Biochemist: A glutamate on one strand of our target, an ACT domain-containing protein from Chryseobacterium, sits between arginines from the heavy and light chains of an antibody Fv. The target reads: MKKEHKEYTITAYTEDCLGLISRINAIFSRRRISMVNFNMGPVETENIRKFVITIRETEESVQKITRQMEKQVDILEVHYHRNPYFTAIEHAS

The starting Fv, numbered sequentially along each chain, reads: VH: QVQLQESGPGLVKPSETLSLTCSVSGASVTDSKWIWIRQPAGKGLEWIGRFQYGRMPIYNPSLRSRVTMSVDTSKNQFSLKLTSVTAADTAVYYCARDLNGSGSSDGYDYWGQGTLVTVSS VL: DIQMTQSPATLSASVGDRVSITCRASQSIINELAWYQQKPGKAPKLLIYKASTLESGVPSRFSGSGSGSEFTLTISSLQPDDFAIYYCQQSMGLNRTFGQGTKVEIK

Structural biologist: That is target Glu77. Every structure and binding effect here is computed, and none is measured.

Biochemist: What does heavy p.Arg55Glu do, in CDR-H2?

Structural biologist: Arg55 hydrogen-bonds to the backbone of target Glu70, Lys71, Gln72 and Ile75, and rests against Val73. The swap is predicted to be severely damaging. The variant cannot be placed reliably on the target, probably because a carboxylate repels the carbonyl oxygens that arginine donates to.

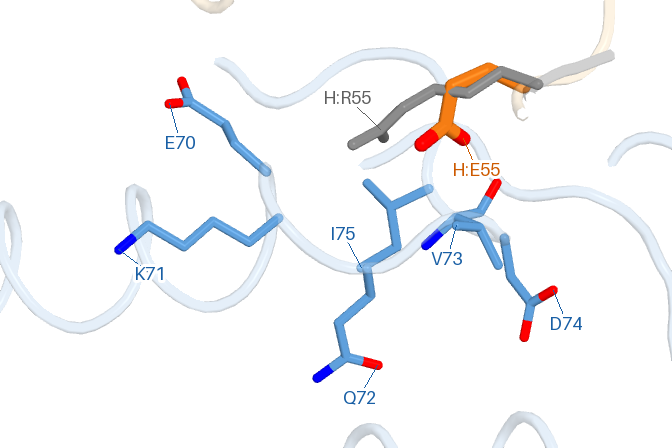
Heavy p.Arg55Glu laid onto the earlier pose near target Glu70 to Ile75, with the old side chain gray, the new one orange and target residues blue. Throughout, dashed lines are the polar contacts of just the one model drawn; the discussion ignores those that don't recur across predictions.

Biochemist: And heavy p.Arg50Tyr, in the same loop?

Structural biologist: Arg50 forms a salt bridge with target Glu77 and a hydrogen bond to the Leu76 backbone. The modelled interaction gets weaker. Tyrosine hydrogen-bonds to Glu77, but apparently cannot replace the charge pairing and backbone bond.

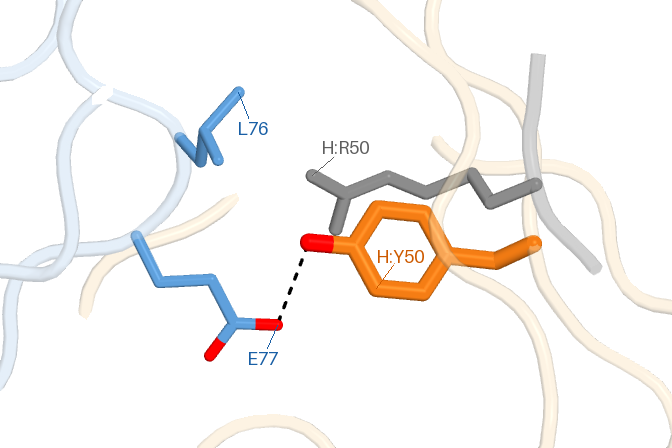
Heavy p.Arg50Tyr with target Leu76 and Glu77.

Biochemist: What about heavy p.Met56Pro?

Structural biologist: Met56, also in CDR-H2, lies against target Glu15, Ile48 and Leu76. Proline is predicted to be tolerated, with no gain, so the starting design remains the current lead. Only the Leu76 contact survives, while light Glu32 and Met92 pick up target His81, which may compensate.

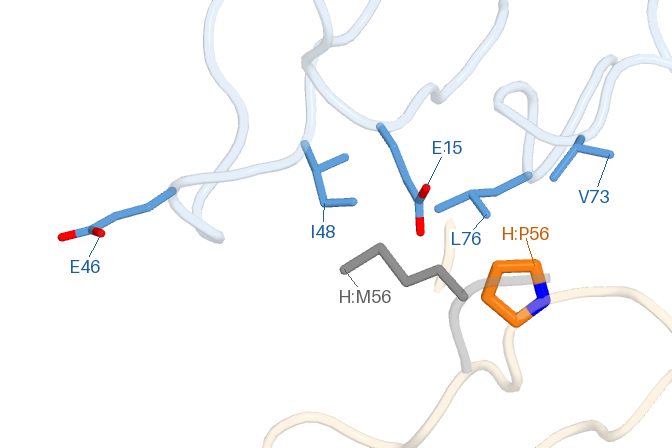
Heavy p.Met56Pro with target Glu15, Ile48 and Leu76.

Biochemist: How does heavy p.Gly103Phe fare together with light p.Leu94Tyr?

Structural biologist: Gly103 in CDR-H3 bonds through its backbone to target Glu70, and Leu94 in CDR-L3 touches Tyr13 and Ile48. The pair is computed to be neutral and is not kept. Phe103 trades that bond for contact with target Thr66, Arg67 and Glu70. Tyr94 retains leucine's partners and adds a backbone hydrogen bond with Tyr13. Gains and losses may cancel.

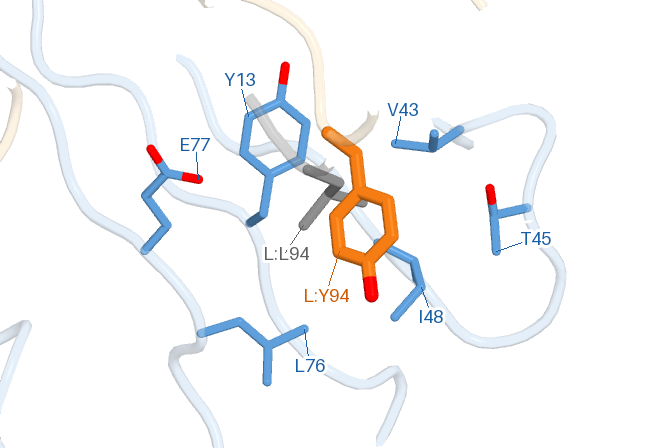
Light p.Leu94Tyr with target Tyr13 and Ile48.

Biochemist: And heavy p.Arg50Pro with heavy p.Ser104Phe?

Structural biologist: Arg50 holds target Glu77 and the Leu76 backbone, while Ser104 in CDR-H3 has no consistent partner. This variant is computed to be highly unfavorable, and no dependable binding arrangement emerges. Proline removes the charge and may distort the strand, but the bulky phenylalanine could also contribute.

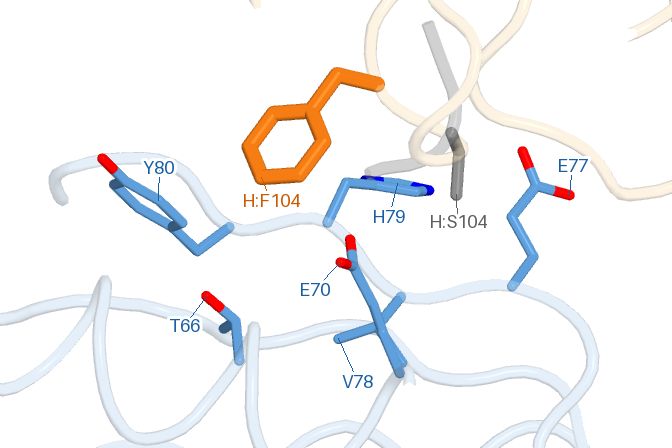
Heavy p.Ser104Phe with target Glu70, Val78, His79 and Tyr80.

Biochemist: What happens with light p.Ile30Tyr, in CDR-L1?

Structural biologist: Ile30 leans on target His81. The modelled interaction gets stronger, making this the current lead. Tyrosine keeps that partner, light Glu32 gains a hydrogen bond to His81, and light Met92 reaches target Thr11. A flat aromatic ring plausibly fits the imidazole better than a branched aliphatic chain does.

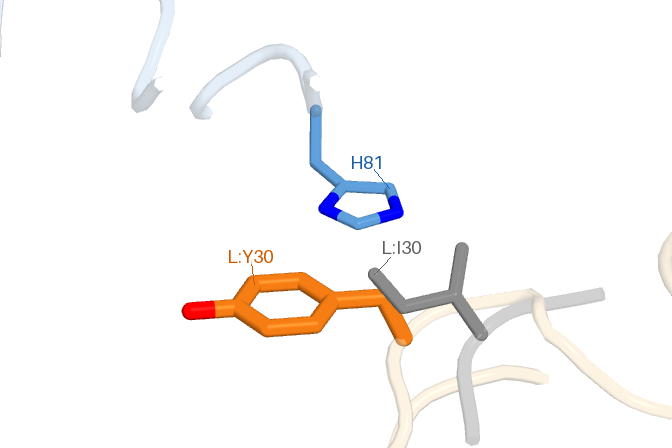
Light p.Ile30Tyr with target His81.

Biochemist: On that background, what of light p.Arg96His?

Structural biologist: Arg96 in CDR-L3 makes a salt bridge with target Glu77. Histidine is predicted to be advantageous and joins Tyr30 in the current lead. It hydrogen-bonds to Glu77 instead. Meanwhile heavy Arg64, in the framework, forms a salt bridge with target Glu46, and heavy Ser104 pairs backbone to backbone with Val78. Shedding arginine's bulk may let the surfaces settle together.

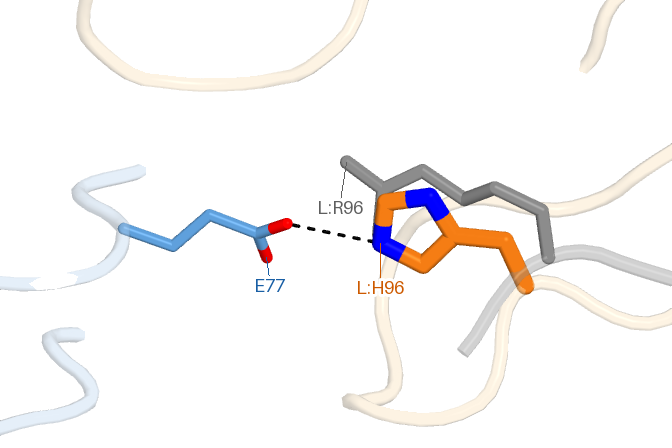
Light p.Arg96His with target Glu77.

Biochemist: Then heavy p.Ser104Ile?

Structural biologist: Besides its backbone bond to target Val78, Ser104 now touches His79. The swap is computed to be unfavorable. Isoleucine only grazes Glu70, Val78, His79 and Tyr80, and the backbone pairing disappears. A branched side chain probably keeps the loop from lying close to the strand.

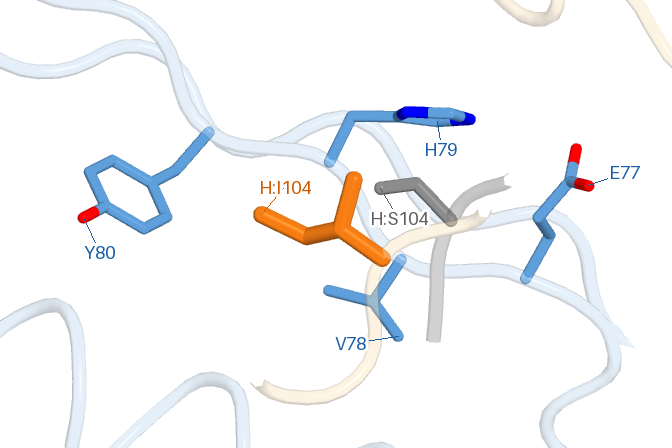
Heavy p.Ser104Ile with target Glu77, Val78, His79 and Tyr80.

Biochemist: How about heavy p.Met56Ser with light p.Ser91Gly?

Structural biologist: Here Met56 contacts target Glu15, Glu46, Ile48 and Leu76, while Ser91 in CDR-L3 just brushes Glu77 and His79. Together they are predicted to be damaging. Ser56 keeps only a faint touch on Glu15, Gly91 stays peripheral, and the links from heavy Arg64 and Ser104 vanish. Lost nonpolar contact is a plausible cause, though glycine could also loosen its loop.

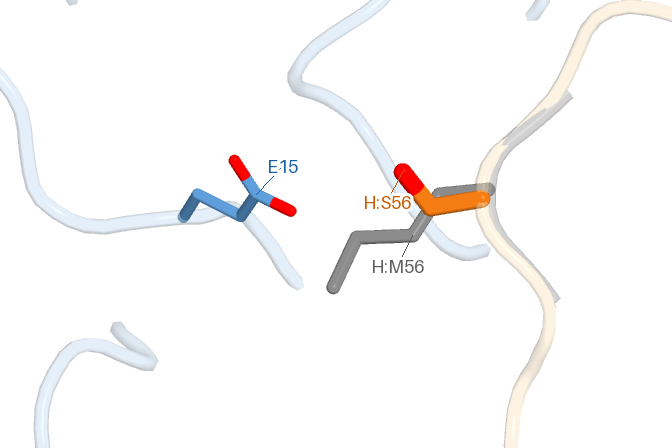
Heavy p.Met56Ser near target Glu15, with the old binder laid onto the new pose.

Biochemist: And light p.Tyr30Gln?

Structural biologist: Tyr30 sits against target His81. With glutamine, the modelled interaction gets weaker. His81 is still contacted, but heavy Arg64 loses its salt bridge and light Met92 leaves target His79. A flexible amide may support this edge less well than a ring.

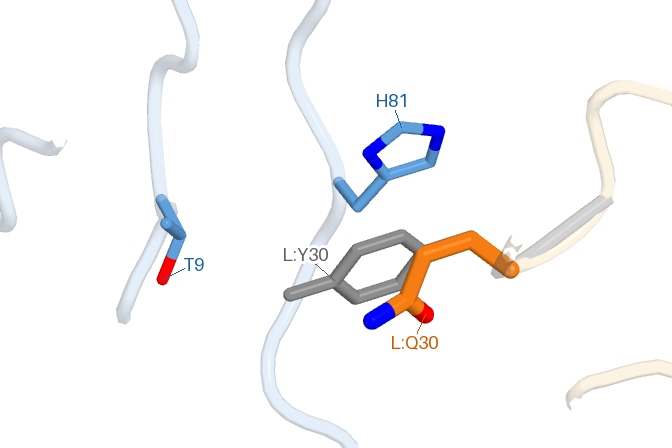
Light p.Tyr30Gln with target Thr9 and His81.

Biochemist: What does heavy p.Ser102Val do, in CDR-H3?

Structural biologist: In the current lead, Ser102 hydrogen-bonds to target Glu70. Valine is predicted to be tolerated, without displacing that lead. It rests against Glu70 instead, suggesting that the hydroxyl is dispensable.

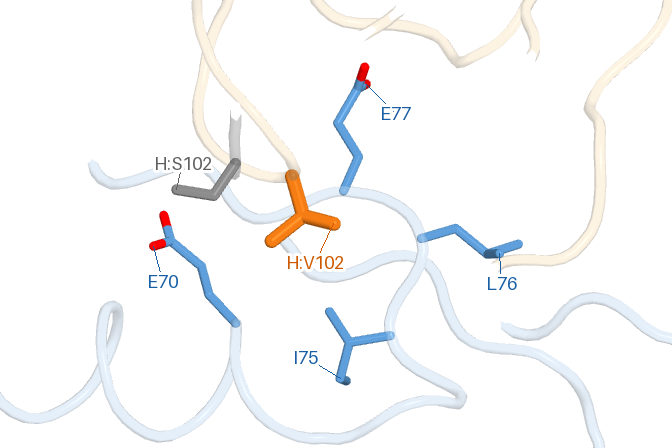
Heavy p.Ser102Val with target Glu70, Ile75, Leu76 and Glu77.

Biochemist: And light p.Ser91His?

Structural biologist: Ser91 has only glancing contact with target Glu77 and His79. The modelled interaction is essentially unchanged, and serine stays. His91 makes a backbone hydrogen bond with His79 and heavy Ser105 makes one with Glu77, but light Met92 loses His79. Extra hydrogen bonds need not bring a net gain.

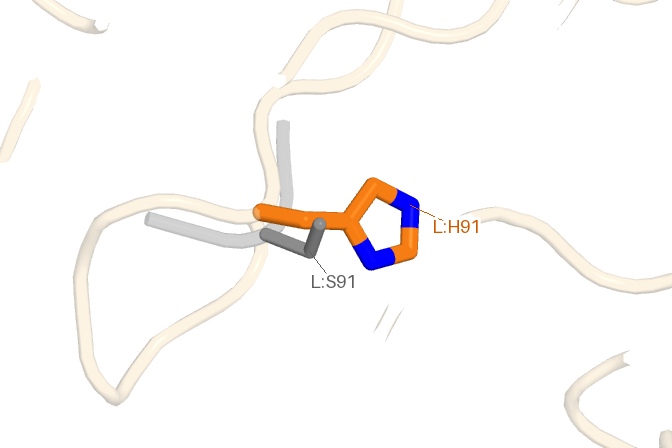
Light p.Ser91His, with no target residue close enough to be drawn.

Biochemist: What about heavy p.Arg55Gly?

Structural biologist: Arg55 currently bonds to the backbone of target Glu70, Gln72 and Ile75 and touches Val73. Glycine is computed to be unfavorable. It makes no lasting contact, presumably leaving those carbonyls without a donor from the antibody.

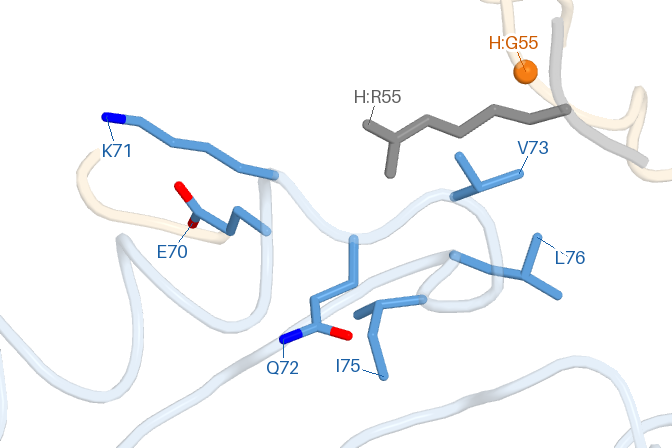
Heavy p.Arg55Gly with target Glu70, Gln72, Val73 and Ile75.

Biochemist: How does heavy p.Ser102Arg compare?

Structural biologist: It replaces the hydroxyl that bonds to target Glu70. The computed effect is negligible, so the current lead stands. Arginine merely skims Glu70 and forms no salt bridge. As with valine, this position seems fairly indifferent to its side chain.

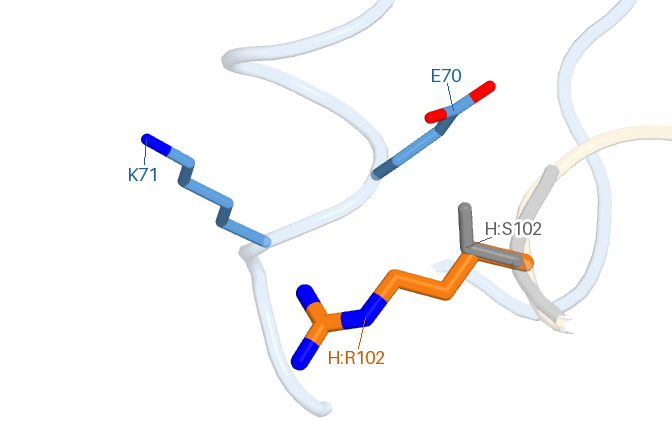
Heavy p.Ser102Arg with target Glu70 and Lys71.

Biochemist: And light p.Tyr30Leu?

Structural biologist: This replaces the ring beside target His81, and is predicted to be very damaging. Leucine still touches His81, so the contacts do not explain the size of the drop. Tyrosine's advantage over isoleucine, glutamine and leucine suggests that aromatic shape matters more than hydrophobicity alone.

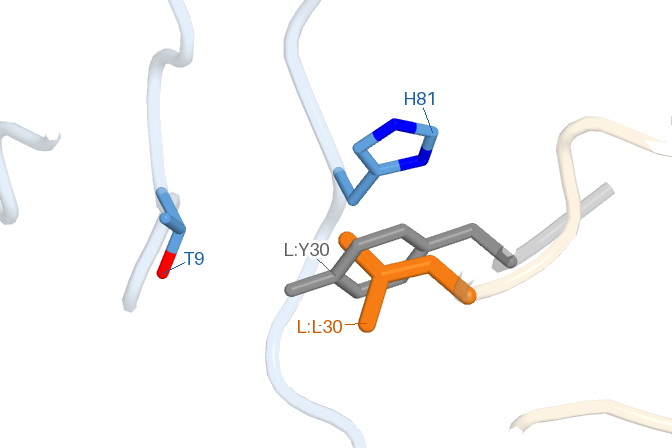
Light p.Tyr30Leu with target Thr9 and His81.

Biochemist: What of heavy p.Arg55Lys combined with light p.His96Lys?

Structural biologist: Arg55 engages the target backbone at Glu70, Gln72 and Ile75, and His96 hydrogen-bonds to Glu77. The combination is computed to be favorable and becomes the current lead. Lys55 bonds to the Glu70 and Ile75 backbone and lies along Val73 and Leu76, while Lys96 restores a salt bridge with Glu77. Lysine may supply charge at both sites with a more compact tip than arginine, but neither swap can be credited alone.

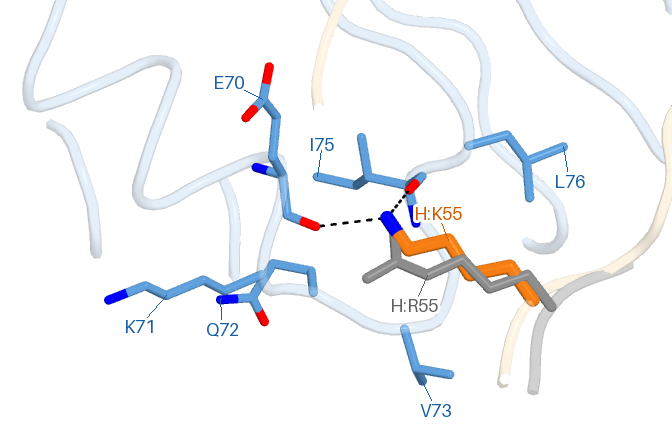
Heavy p.Arg55Lys with target Glu70, Val73, Ile75 and Leu76.

Biochemist: And heavy p.Ser104Thr with light p.Tyr30Leu?

Structural biologist: Ser104 pairs with the target Val78 backbone and touches His79, and Tyr30 meets His81. The modelled interaction gets much weaker. Thr104 loses the pairing and only brushes Val78 and Tyr80, while Leu30 stays on His81. Threonine is branched like isoleucine and may fit poorly, but leucine alone was very damaging in the earlier prediction and could account for this loss.

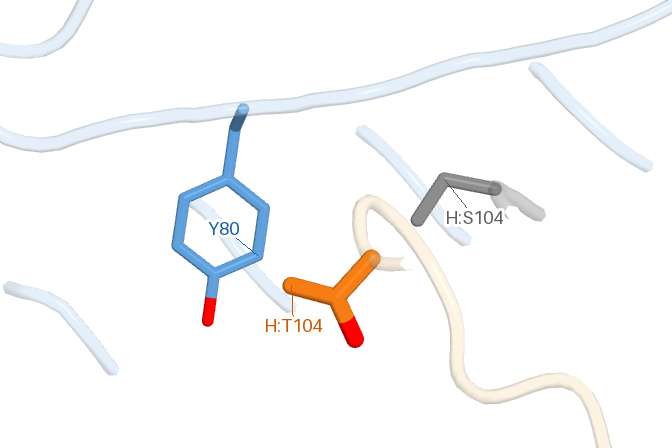
Heavy p.Ser104Thr near target Tyr80, with the old binder laid onto the new pose.

Biochemist: Which design comes out best overall?

Structural biologist: The one carrying heavy p.Arg55Lys, light p.Ile30Tyr and light p.Arg96Lys relative to the start. Its predicted interaction is much stronger, and its interface is modelled with confidence. It reads: VH: QVQLQESGPGLVKPSETLSLTCSVSGASVTDSKWIWIRQPAGKGLEWIGRFQYGKMPIYNPSLRSRVTMSVDTSKNQFSLKLTSVTAADTAVYYCARDLNGSGSSDGYDYWGQGTLVTVSS VL: DIQMTQSPATLSASVGDRVSITCRASQSIYNELAWYQQKPGKAPKLLIYKASTLESGVPSRFSGSGSGSEFTLTISSLQPDDFAIYYCQQSMGLNKTFGQGTKVEIK

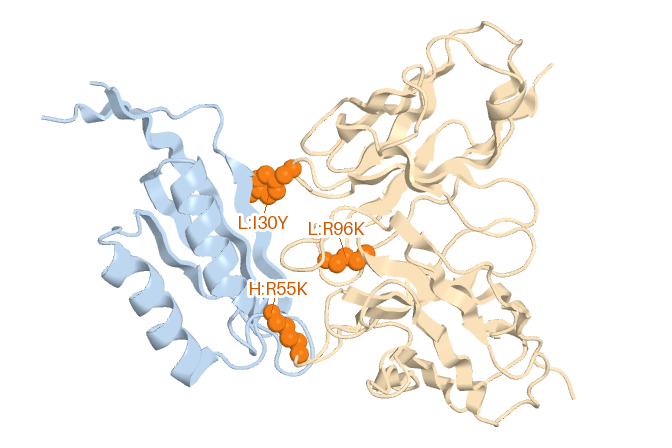
The whole final complex, with the target pale blue, the binder pale orange and side chains that differ from the start as orange spheres.

Biochemist: So what does this target want from a binder?

Structural biologist: The predictions favor positive side chains at its acidic and carbonyl-rich spots. Heavy Arg50 and light Lys96 meet target Glu77, although histidine also serves at light 96. Heavy Lys55 donates to the backbone around Glu70 and Ile75, and heavy Arg64 pairs with Glu46.

Along the strand, they favor tyrosine at light 30 against target His81, with light Glu32 bonding to His79 and His81, and a small, unbranched serine at heavy 104 beside Val78. Heavy Met56 and Ile58, with light Met92 and Leu94, supply nonpolar contact around target Thr11, Tyr13, Ile48 and Leu76. Heavy 102 and light 91 allow some latitude.

The predictions argue against an acid or glycine at heavy 55, loss of arginine at heavy 50, branching at heavy 104, and replacing the ring at light 30, above all with leucine.